# Design review: a minibinder against a Bacteroidales DUF3244 protein

The binder covered an exposed strand edge on its target, a DUF3244 domain-containing protein from Bacteroidales, along with neighboring strands and loops. This surface offered backbone groups for strand pairing, several acidic side chains and some nonpolar patches.

Target sequence: MKTKLLTLLMLFGLFSPLSVYGDNVPTKGEWHDDYYRSVTPAPPTVSIDGNLLSIHFIDALDDLTVQVVNEQGAILYNEVVSGEAGECVSISLDQAGTGCFYLVLEHRLGQLTGDFIIQNN

Starting minibinder, 84 residues: DYLNTTITFEDGRIAQIVYSQRGAKEIHELALRTGEALSEARRNGATREEVIEVLERVRAEFPRIVLESIESEGNTLRARFRLQ

A model of the two together, with the target as the first chain:
Amino acid sequence: MKTKLLTLLMLFGLFSPLSVYGDNVPTKGEWHDDYYRSVTPAPPTVSIDGNLLSIHFIDALDDLTVQVVNEQGAILYNEVVSGEAGECVSISLDQAGTGCFYLVLEHRLGQLTGDFIIQNN
Amino acid sequence: DYLNTTITFEDGRIAQIVYSQRGAKEIHELALRTGEALSEARRNGATREEVIEVLERVRAEFPRIVLESIESEGNTLRARFRLQ
């Protein structure tokens, strides 16, 4: 199999339209637990490109708390954001250094967590 | 189709950069180029006035993009780019 970068590089990997924004940050947790709701907005997705963390709003969400913490427990970002469907909010972590970082997304619909790595500068 | 760039300064230096964007591929390319330029400016200790110059230079690379506004309030600079 050729490893050319076309959109086919790492065919079993994380390459998707969001790869333009860097690597996917998988999240896990709970989102929506109200059985009687007719429609629940989709959770946002997350990507990391170098030190640029991007929150991709699939559906509109208000009052999403975004927290980024390093391995030592220091809070690097902790703000409430809102986004429209199709909007992307990106946070520059260029002063965070390299290493492993933790992401927490909190909303009345649930909590999602993920982790990511910053490698270059 | 737009890119909003919010830059917060502390002690005259860039402390935080946040983007809000929506739109076509050209807006994404602008966001990447802007991010690249602002990261370099931050490393170089750019002042508020130098940051404004950087934003104007980046906008000039994109013929279909207009810089709709640059607003300065307190320690925050907000630039709004829009696709024509």
């Amino acid at each position: 199999m050729k490893t050319k970068l076309l959109t086919l590089l790492m065919l079993f990997g994380l390459f998707s339209p969001l790869s333009v924004y860097g690597d996917n940050v998988p999240t896990k947790g709970e989102w929506h637990d109200d059985y009687y709701r007719s429609v629940t907005p989709a959770p946002p997705t997350v990507s990391i490109d170098g030190n640029l963390l991007s929150i991709h709003f699939i559906d509109a969400l208000d009052d999403l708390t975004v927290q980024v913490v390093n391995e030592q427990g220091a809070i690097l970002y902790n703000e409430v954001v809102s986004g429209e469907a199709g909007e992307c909010v990106s946070i520059s972590l260029d002063q965070a250094g390299t290493g492993c970082f933790y992401l927490v997304l909190e909303h009345r619909l649930g909590q999602l967590t993920g982790d990511f790595i910053i490698q270059n500068n | 189709d737009y890119l909003n760039t919010t830059i917060t300064f502390e002690d005259g230096r860039i402390a935080q950069i946040v983007y809000s964007q929506r739109g076509a591929k050209e807006i994404h390319e602008l966001a990447l180029r802007t991010g690249e330029a602002l990261s370099e400016a931050r490393r170089n200790g750019a002042t508020r006035e130098e940051v404004i110059e950087v934003l104007e230079r980046v906008r000039a690379e994109f013929p279909r993009i207009v810089l709709e506004s640059i607003e300065s309030e307190g320690n925050t600079l907000r630039a709004r780019f829009r696709l024509q």

All structures and binding effects described here were predicted by computation, and none was measured.

At the start, Ile17, Tyr19 and Gln21 in the binder's second strand formed backbone hydrogen bonds with target Ser92, Ser90 and Cys88, respectively. The binder's first helix reached from target Val20 and Tyr21 to Asp94 and Gln95. Each trial made one substitution in the binder and was compared with the baseline, the best design up to that point.

## The helix face and the binder's strands

Trial 1 put lysine in place of Ala31, a helix residue with no steady target contact. The substitution was computed to be strongly unfavorable. No reliable bound arrangement emerged, possibly because a long, charged side chain could not fit where a methyl group had sat.

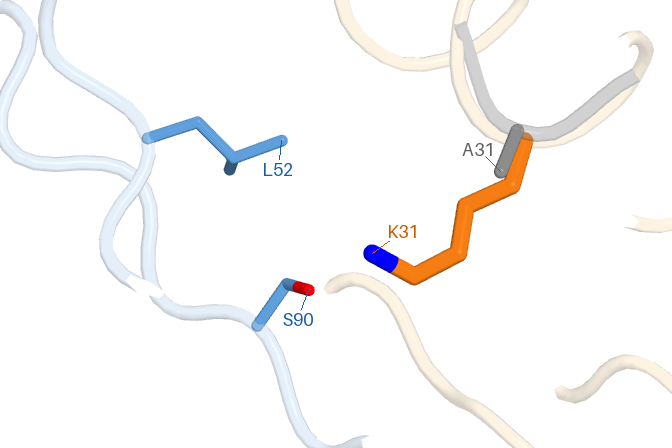
Lysine (orange) in place of Ala31 (gray), with the variant overlaid on the baseline pose and target Leu52 and Ser90 in blue. Each close-up shows one of several predicted models, with close polar atoms joined by dashes; the description keeps to bonds found in a majority of the models.

Trial 2 put valine in place of Ile17, whose backbone paired with target Ser92. This was expected to reduce affinity greatly. The binder could not be placed with confidence. Valine generally suits strands, so the missing carbon may have mattered for local packing.

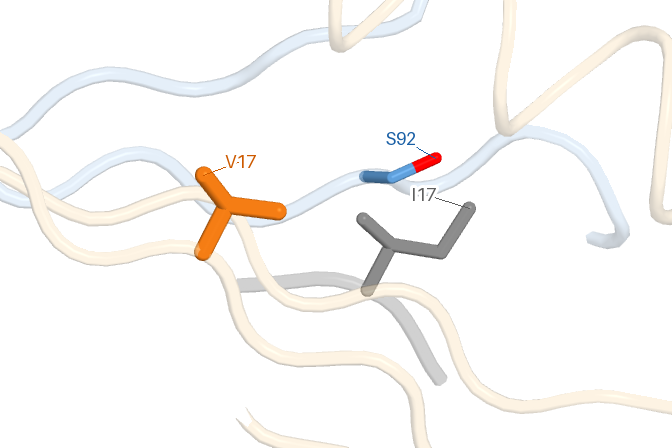
Valine in place of Ile17, overlaid on the baseline pose beside target Ser92.

Trial 3 put alanine in place of Gly35, another helix residue without a steady target contact. Alanine was expected to enhance affinity greatly, and it was carried into the baseline. It grazed target Leu52, while binder Val18 gained packing against target Tyr77, and binder Gln21 gained packing and a hydrogen bond with target Tyr21. Alanine favors helices more than glycine does, so it may have steadied the helix as well as filling a small gap.

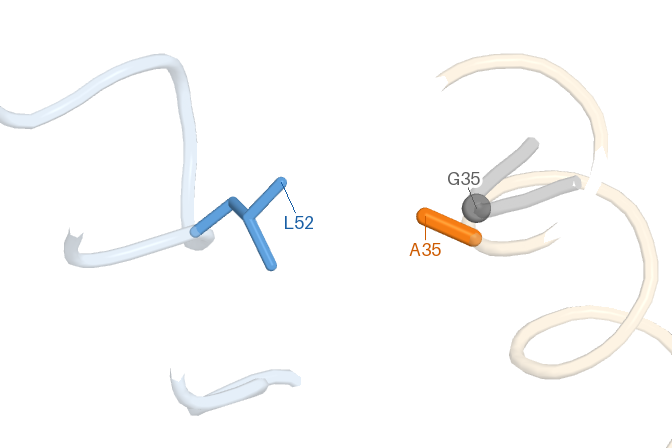
Alanine in place of Gly35, with target Leu52.

Trial 4 put lysine in place of Tyr2, which hydrogen-bonded from the first strand to target Glu87. The computed effect was strongly unfavorable. Lysine found no steady partner despite its positive charge, and the binder sat differently on the target. Tyrosine had probably helped to set the orientation.

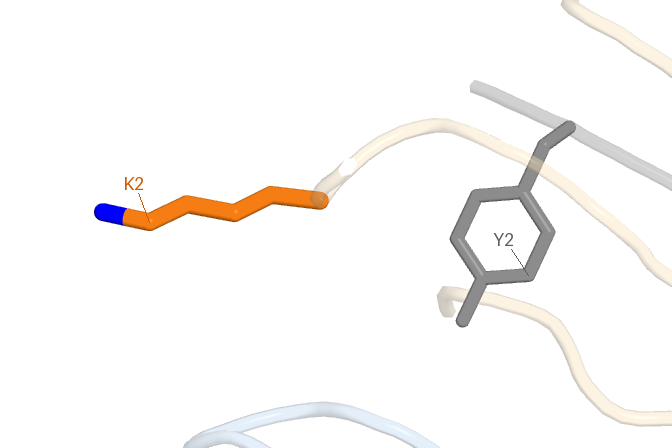
Lysine in place of Tyr2, with the baseline binder overlaid on the variant's pose and no target residue near enough to draw.

Trial 5 tested threonine in place of Ile17, the backbone partner of target Ser92. It was expected to reduce affinity. The backbone bond survived, but neighboring binder Val18 lost its packing against target Tyr77. A smaller, more polar side chain may have supported this stretch of strand less well.

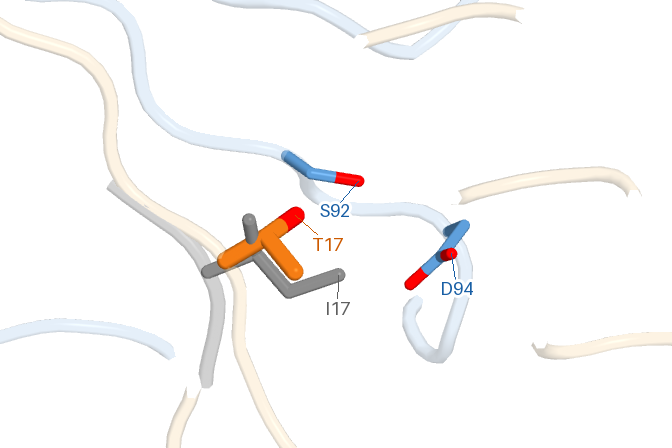
Threonine in place of Ile17, with target Ser92 and Asp94.

Trial 6 put methionine in place of Ile17, again opposite target Ser92. This was computed to be highly unfavorable, and it yielded no dependable pose. Taken with valine and threonine, the result suggested that the position needed isoleucine's particular combination of size, branching and nonpolar character.

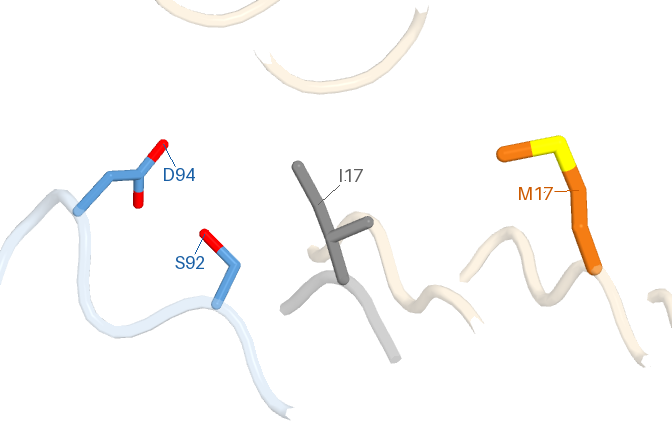
Methionine in place of Ile17, overlaid on the baseline pose with target Ser92 and Asp94.

## Around target Glu87 and Asp49

Trial 7 put arginine in place of Ser20, a second-strand residue that hydrogen-bonded to target Glu87. The substitution was computed to be favorable and joined Ala35 in the baseline. Arginine formed a salt bridge with target Glu87, lay against that residue and Val89, and hydrogen-bonded to the backbone of target Ser82. Binder Arg22 also gained packing against target Gly86. The likely advantage was reach, as the long side chain could cover nonpolar surface while delivering its charged tip to polar partners.

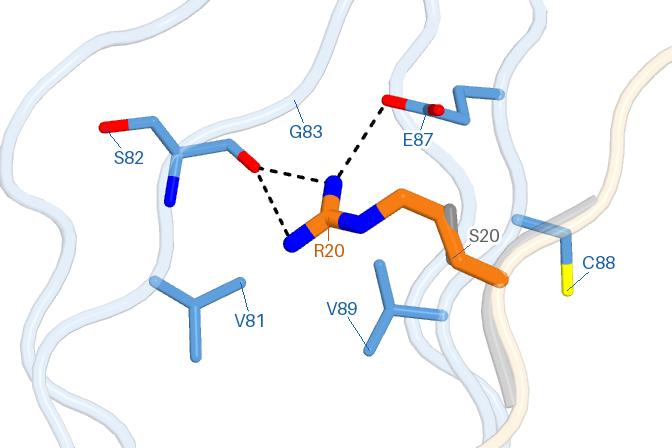
Arginine in place of Ser20, with target residues including Ser82, Glu87 and Val89.

Trial 8 put arginine in place of Leu32, a helix residue in marginal contact with target Asp49. Expected affinity stayed about the same, and leucine was kept. Arginine did form a salt bridge with Asp49, but the cost of drawing both charges out of water may have offset the attraction.

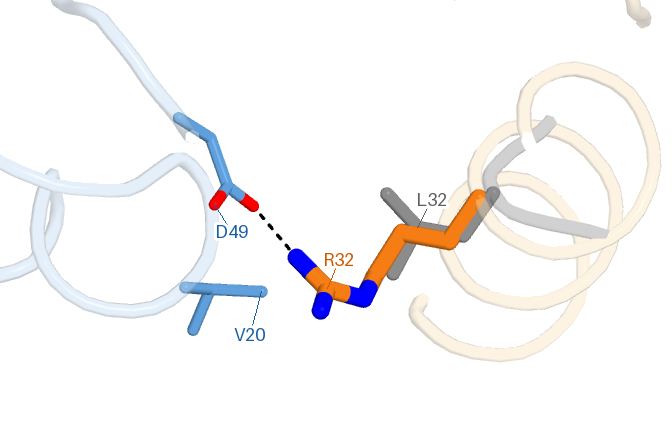
Arginine in place of Leu32, with target Val20 and Asp49.

## The flanking loops and the central strand pairing

Trial 9 put glutamine in place of His28, a helix residue that rested against target Val20 and Tyr21 and hydrogen-bonded to the Val20 backbone. The change was computed to be roughly neutral and was not retained. Glutamine preserved the packing without the hydrogen bond, which suggested that the bond contributed little.

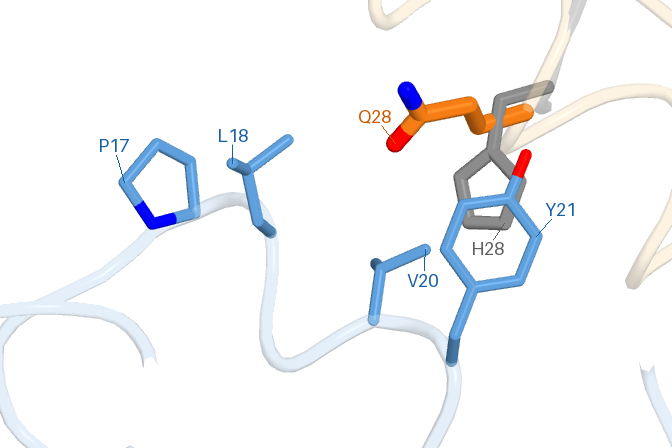
Glutamine in place of His28, with target Pro17, Leu18, Val20 and Tyr21.

Trial 10 tested leucine in place of Tyr19, which packed against target Leu52 and Ser90 and paired with the Ser90 backbone. Little change in affinity was expected, so tyrosine stayed. Leucine kept the backbone bond but lost the ring's packing. New packing of binder Ile17 against target Ser92, and of binder Ala35 against target Leu52, may have compensated.

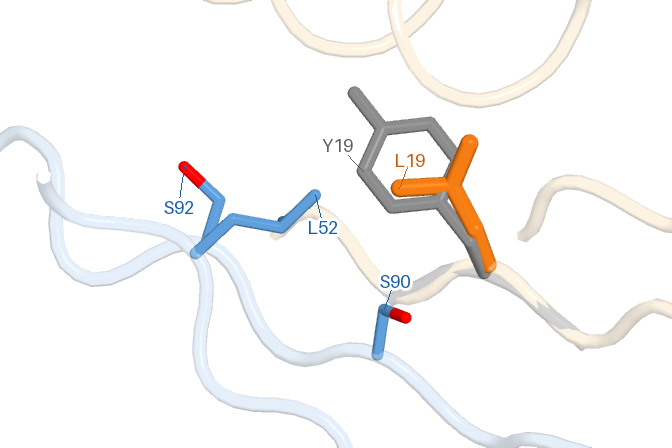
Leucine in place of Tyr19, with target Leu52, Ser90 and Ser92.

Trial 11 put lysine in place of Arg42, a helix residue that lay against target Asp94 and Gln95 and formed a salt bridge with Asp94. Lysine was expected to reduce affinity. It reproduced those contacts, but binder Ser39 lost its hydrogen bond to target Asp94. That neighboring loss may have accounted for the penalty, since the charge was unchanged.

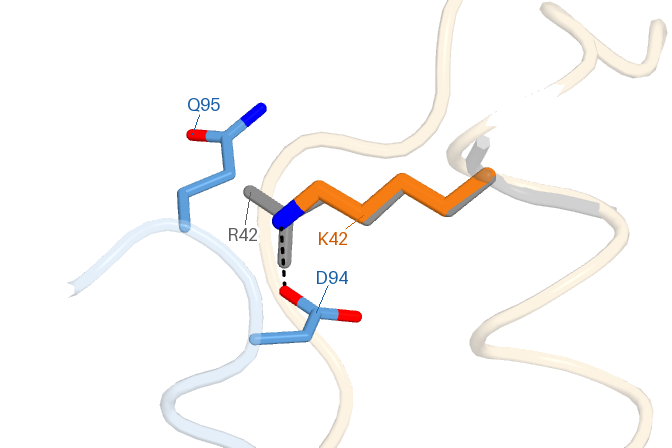
Lysine in place of Arg42, with target Asp94 and Gln95.

Trial 12 put valine in place of His28, the helix's contact with target Val20 and Tyr21. This was computed to be neither favorable nor unfavorable, and the baseline stood. Valine packed only against Tyr21, but binder Leu32 now also met that target ring, and binder Ala35 settled against target Leu52. Packing along the helix appeared able to redistribute at little cost.

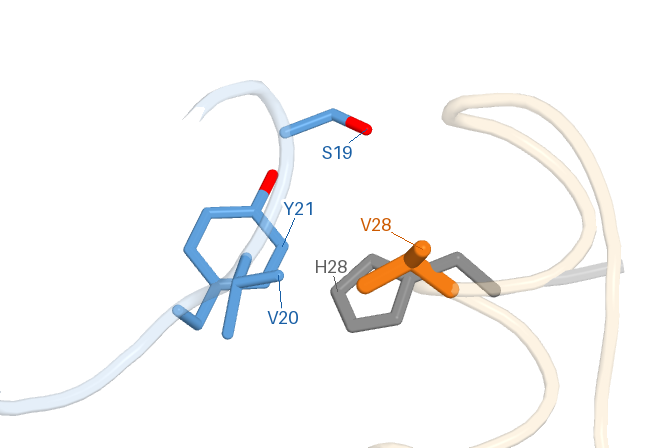
Valine in place of His28, with target Ser19, Val20 and Tyr21.

Trial 13 tested tyrosine in place of Arg42, the salt-bridge partner of target Asp94 that also touched Gln95. Affinity was expected to hold about steady, and arginine remained. Tyrosine packed against both target residues with no salt bridge. Together with the lysine result, this suggested that a broad, flat group mattered more here than positive charge.

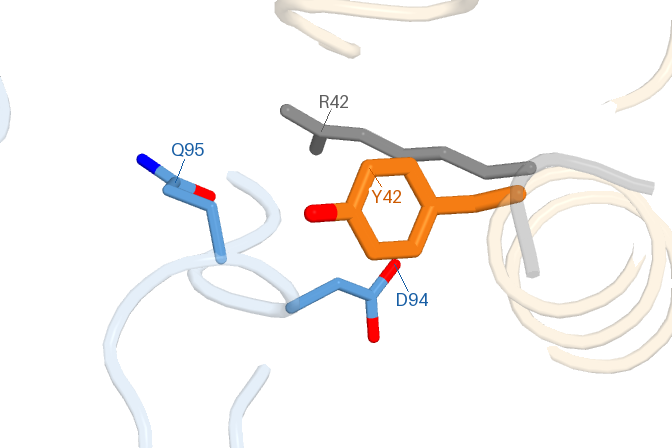
Tyrosine in place of Arg42, with target Asp94 and Gln95.

Trial 14 put phenylalanine in place of Tyr19, which sat against target Leu52 and Ser90. The computed effect was about neutral, leaving the baseline unchanged. Phenylalanine kept both the packing and the backbone bond, so the hydroxyl seemed dispensable. Elsewhere, binder Ile17, Gln21 and Lys25 gained contacts with target Ser92, Ser90 and Val20, respectively, while binder Arg22 lost its packing against target Gly86 and Glu87.

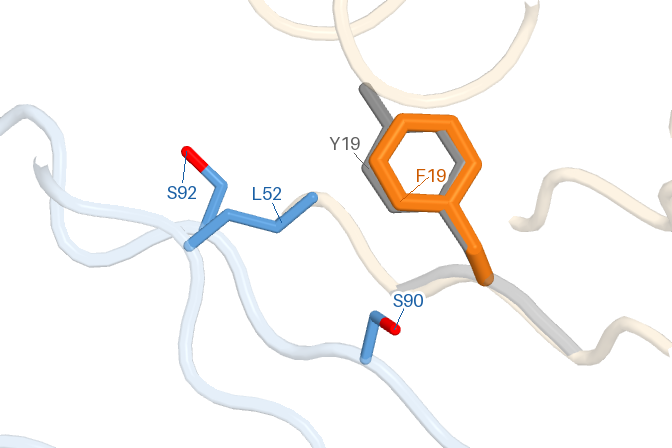
Phenylalanine in place of Tyr19, with target Leu52, Ser90 and Ser92.

Trial 15 put glutamate in place of Leu32, which only brushed target Asp49. No appreciable shift in affinity was expected, and the substitution was set aside. Glutamate made glancing contact with target Val20. With nonpolar, positive and negative side chains faring alike, this position probably contributed little to the interface.

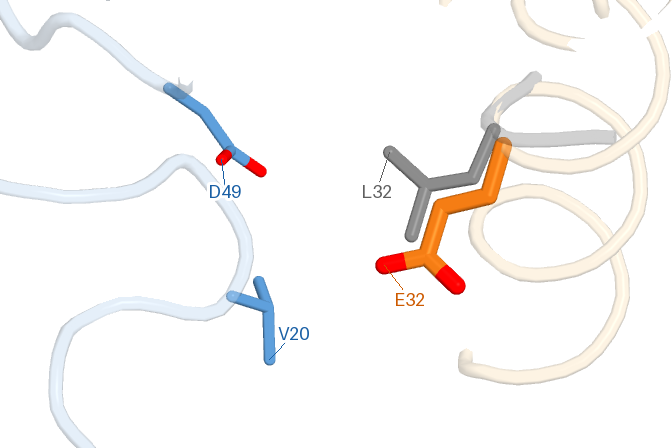
Glutamate in place of Leu32, with target Val20 and Asp49.

Trial 16 put glutamine in place of Val18, a second-strand residue in light contact with target Tyr77, Val89 and Ser90. It was expected to reduce affinity sharply. No trustworthy model of the complex resulted. A longer, polar side chain may have suited this largely nonpolar patch poorly, and valine's preference for strands may also have supported the pairing.

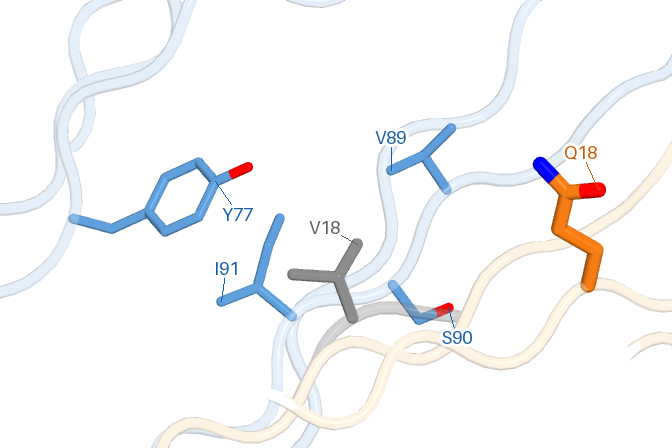
Glutamine in place of Val18, overlaid on the baseline pose with target Tyr77, Val89, Ser90 and Ile91.

## The interface as a whole

The best design came from trial 7 and carried alanine in place of Gly35 and arginine in place of Ser20. Together these were expected to enhance affinity greatly over the start, and the interface was predicted with confidence.

Final sequence: DYLNTTITFEDGRIAQIVYRQRGAKEIHELALRTAEALSEARRNGATREEVIEVLERVRAEFPRIVLESIESEGNTLRARFRLQ

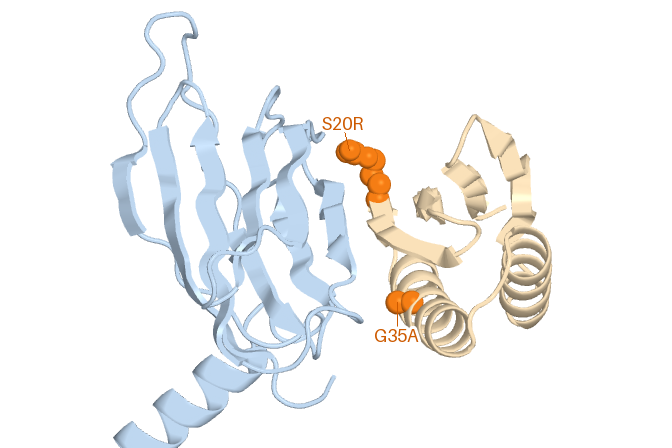
The final complex, with the target in pale blue, the binder in pale orange and the side chains of binder Ala35 and Arg20 as orange spheres.

The predictions favored a binder whose residues 17, 19 and 21 paired through their backbones with target Ser92, Ser90 and Cys88. Along that strand they preferred isoleucine at 17, the compact, nonpolar valine at 18, and arginine at 20 reaching target Glu87, Val89 and Ser82. Binder Tyr2 gave target Glu87 a further partner. On the helix they favored alanine at 31 and 35, and a broad side chain, arginine or tyrosine, at 42, with binder Ser39 hydrogen-bonded to target Asp94.

Binder positions 19, 28 and 32 tolerated the alternatives tried, although only sizable nonpolar replacements were tested at 19. The predictions argued against glycine at 35, glutamine at 18, and valine, threonine or methionine at 17. They also disfavored lysine at 2, 31 and 42: despite the target's acidic side chains, added positive charge was computed to help only at 20, where it came with packing and a hydrogen bond to the target's backbone.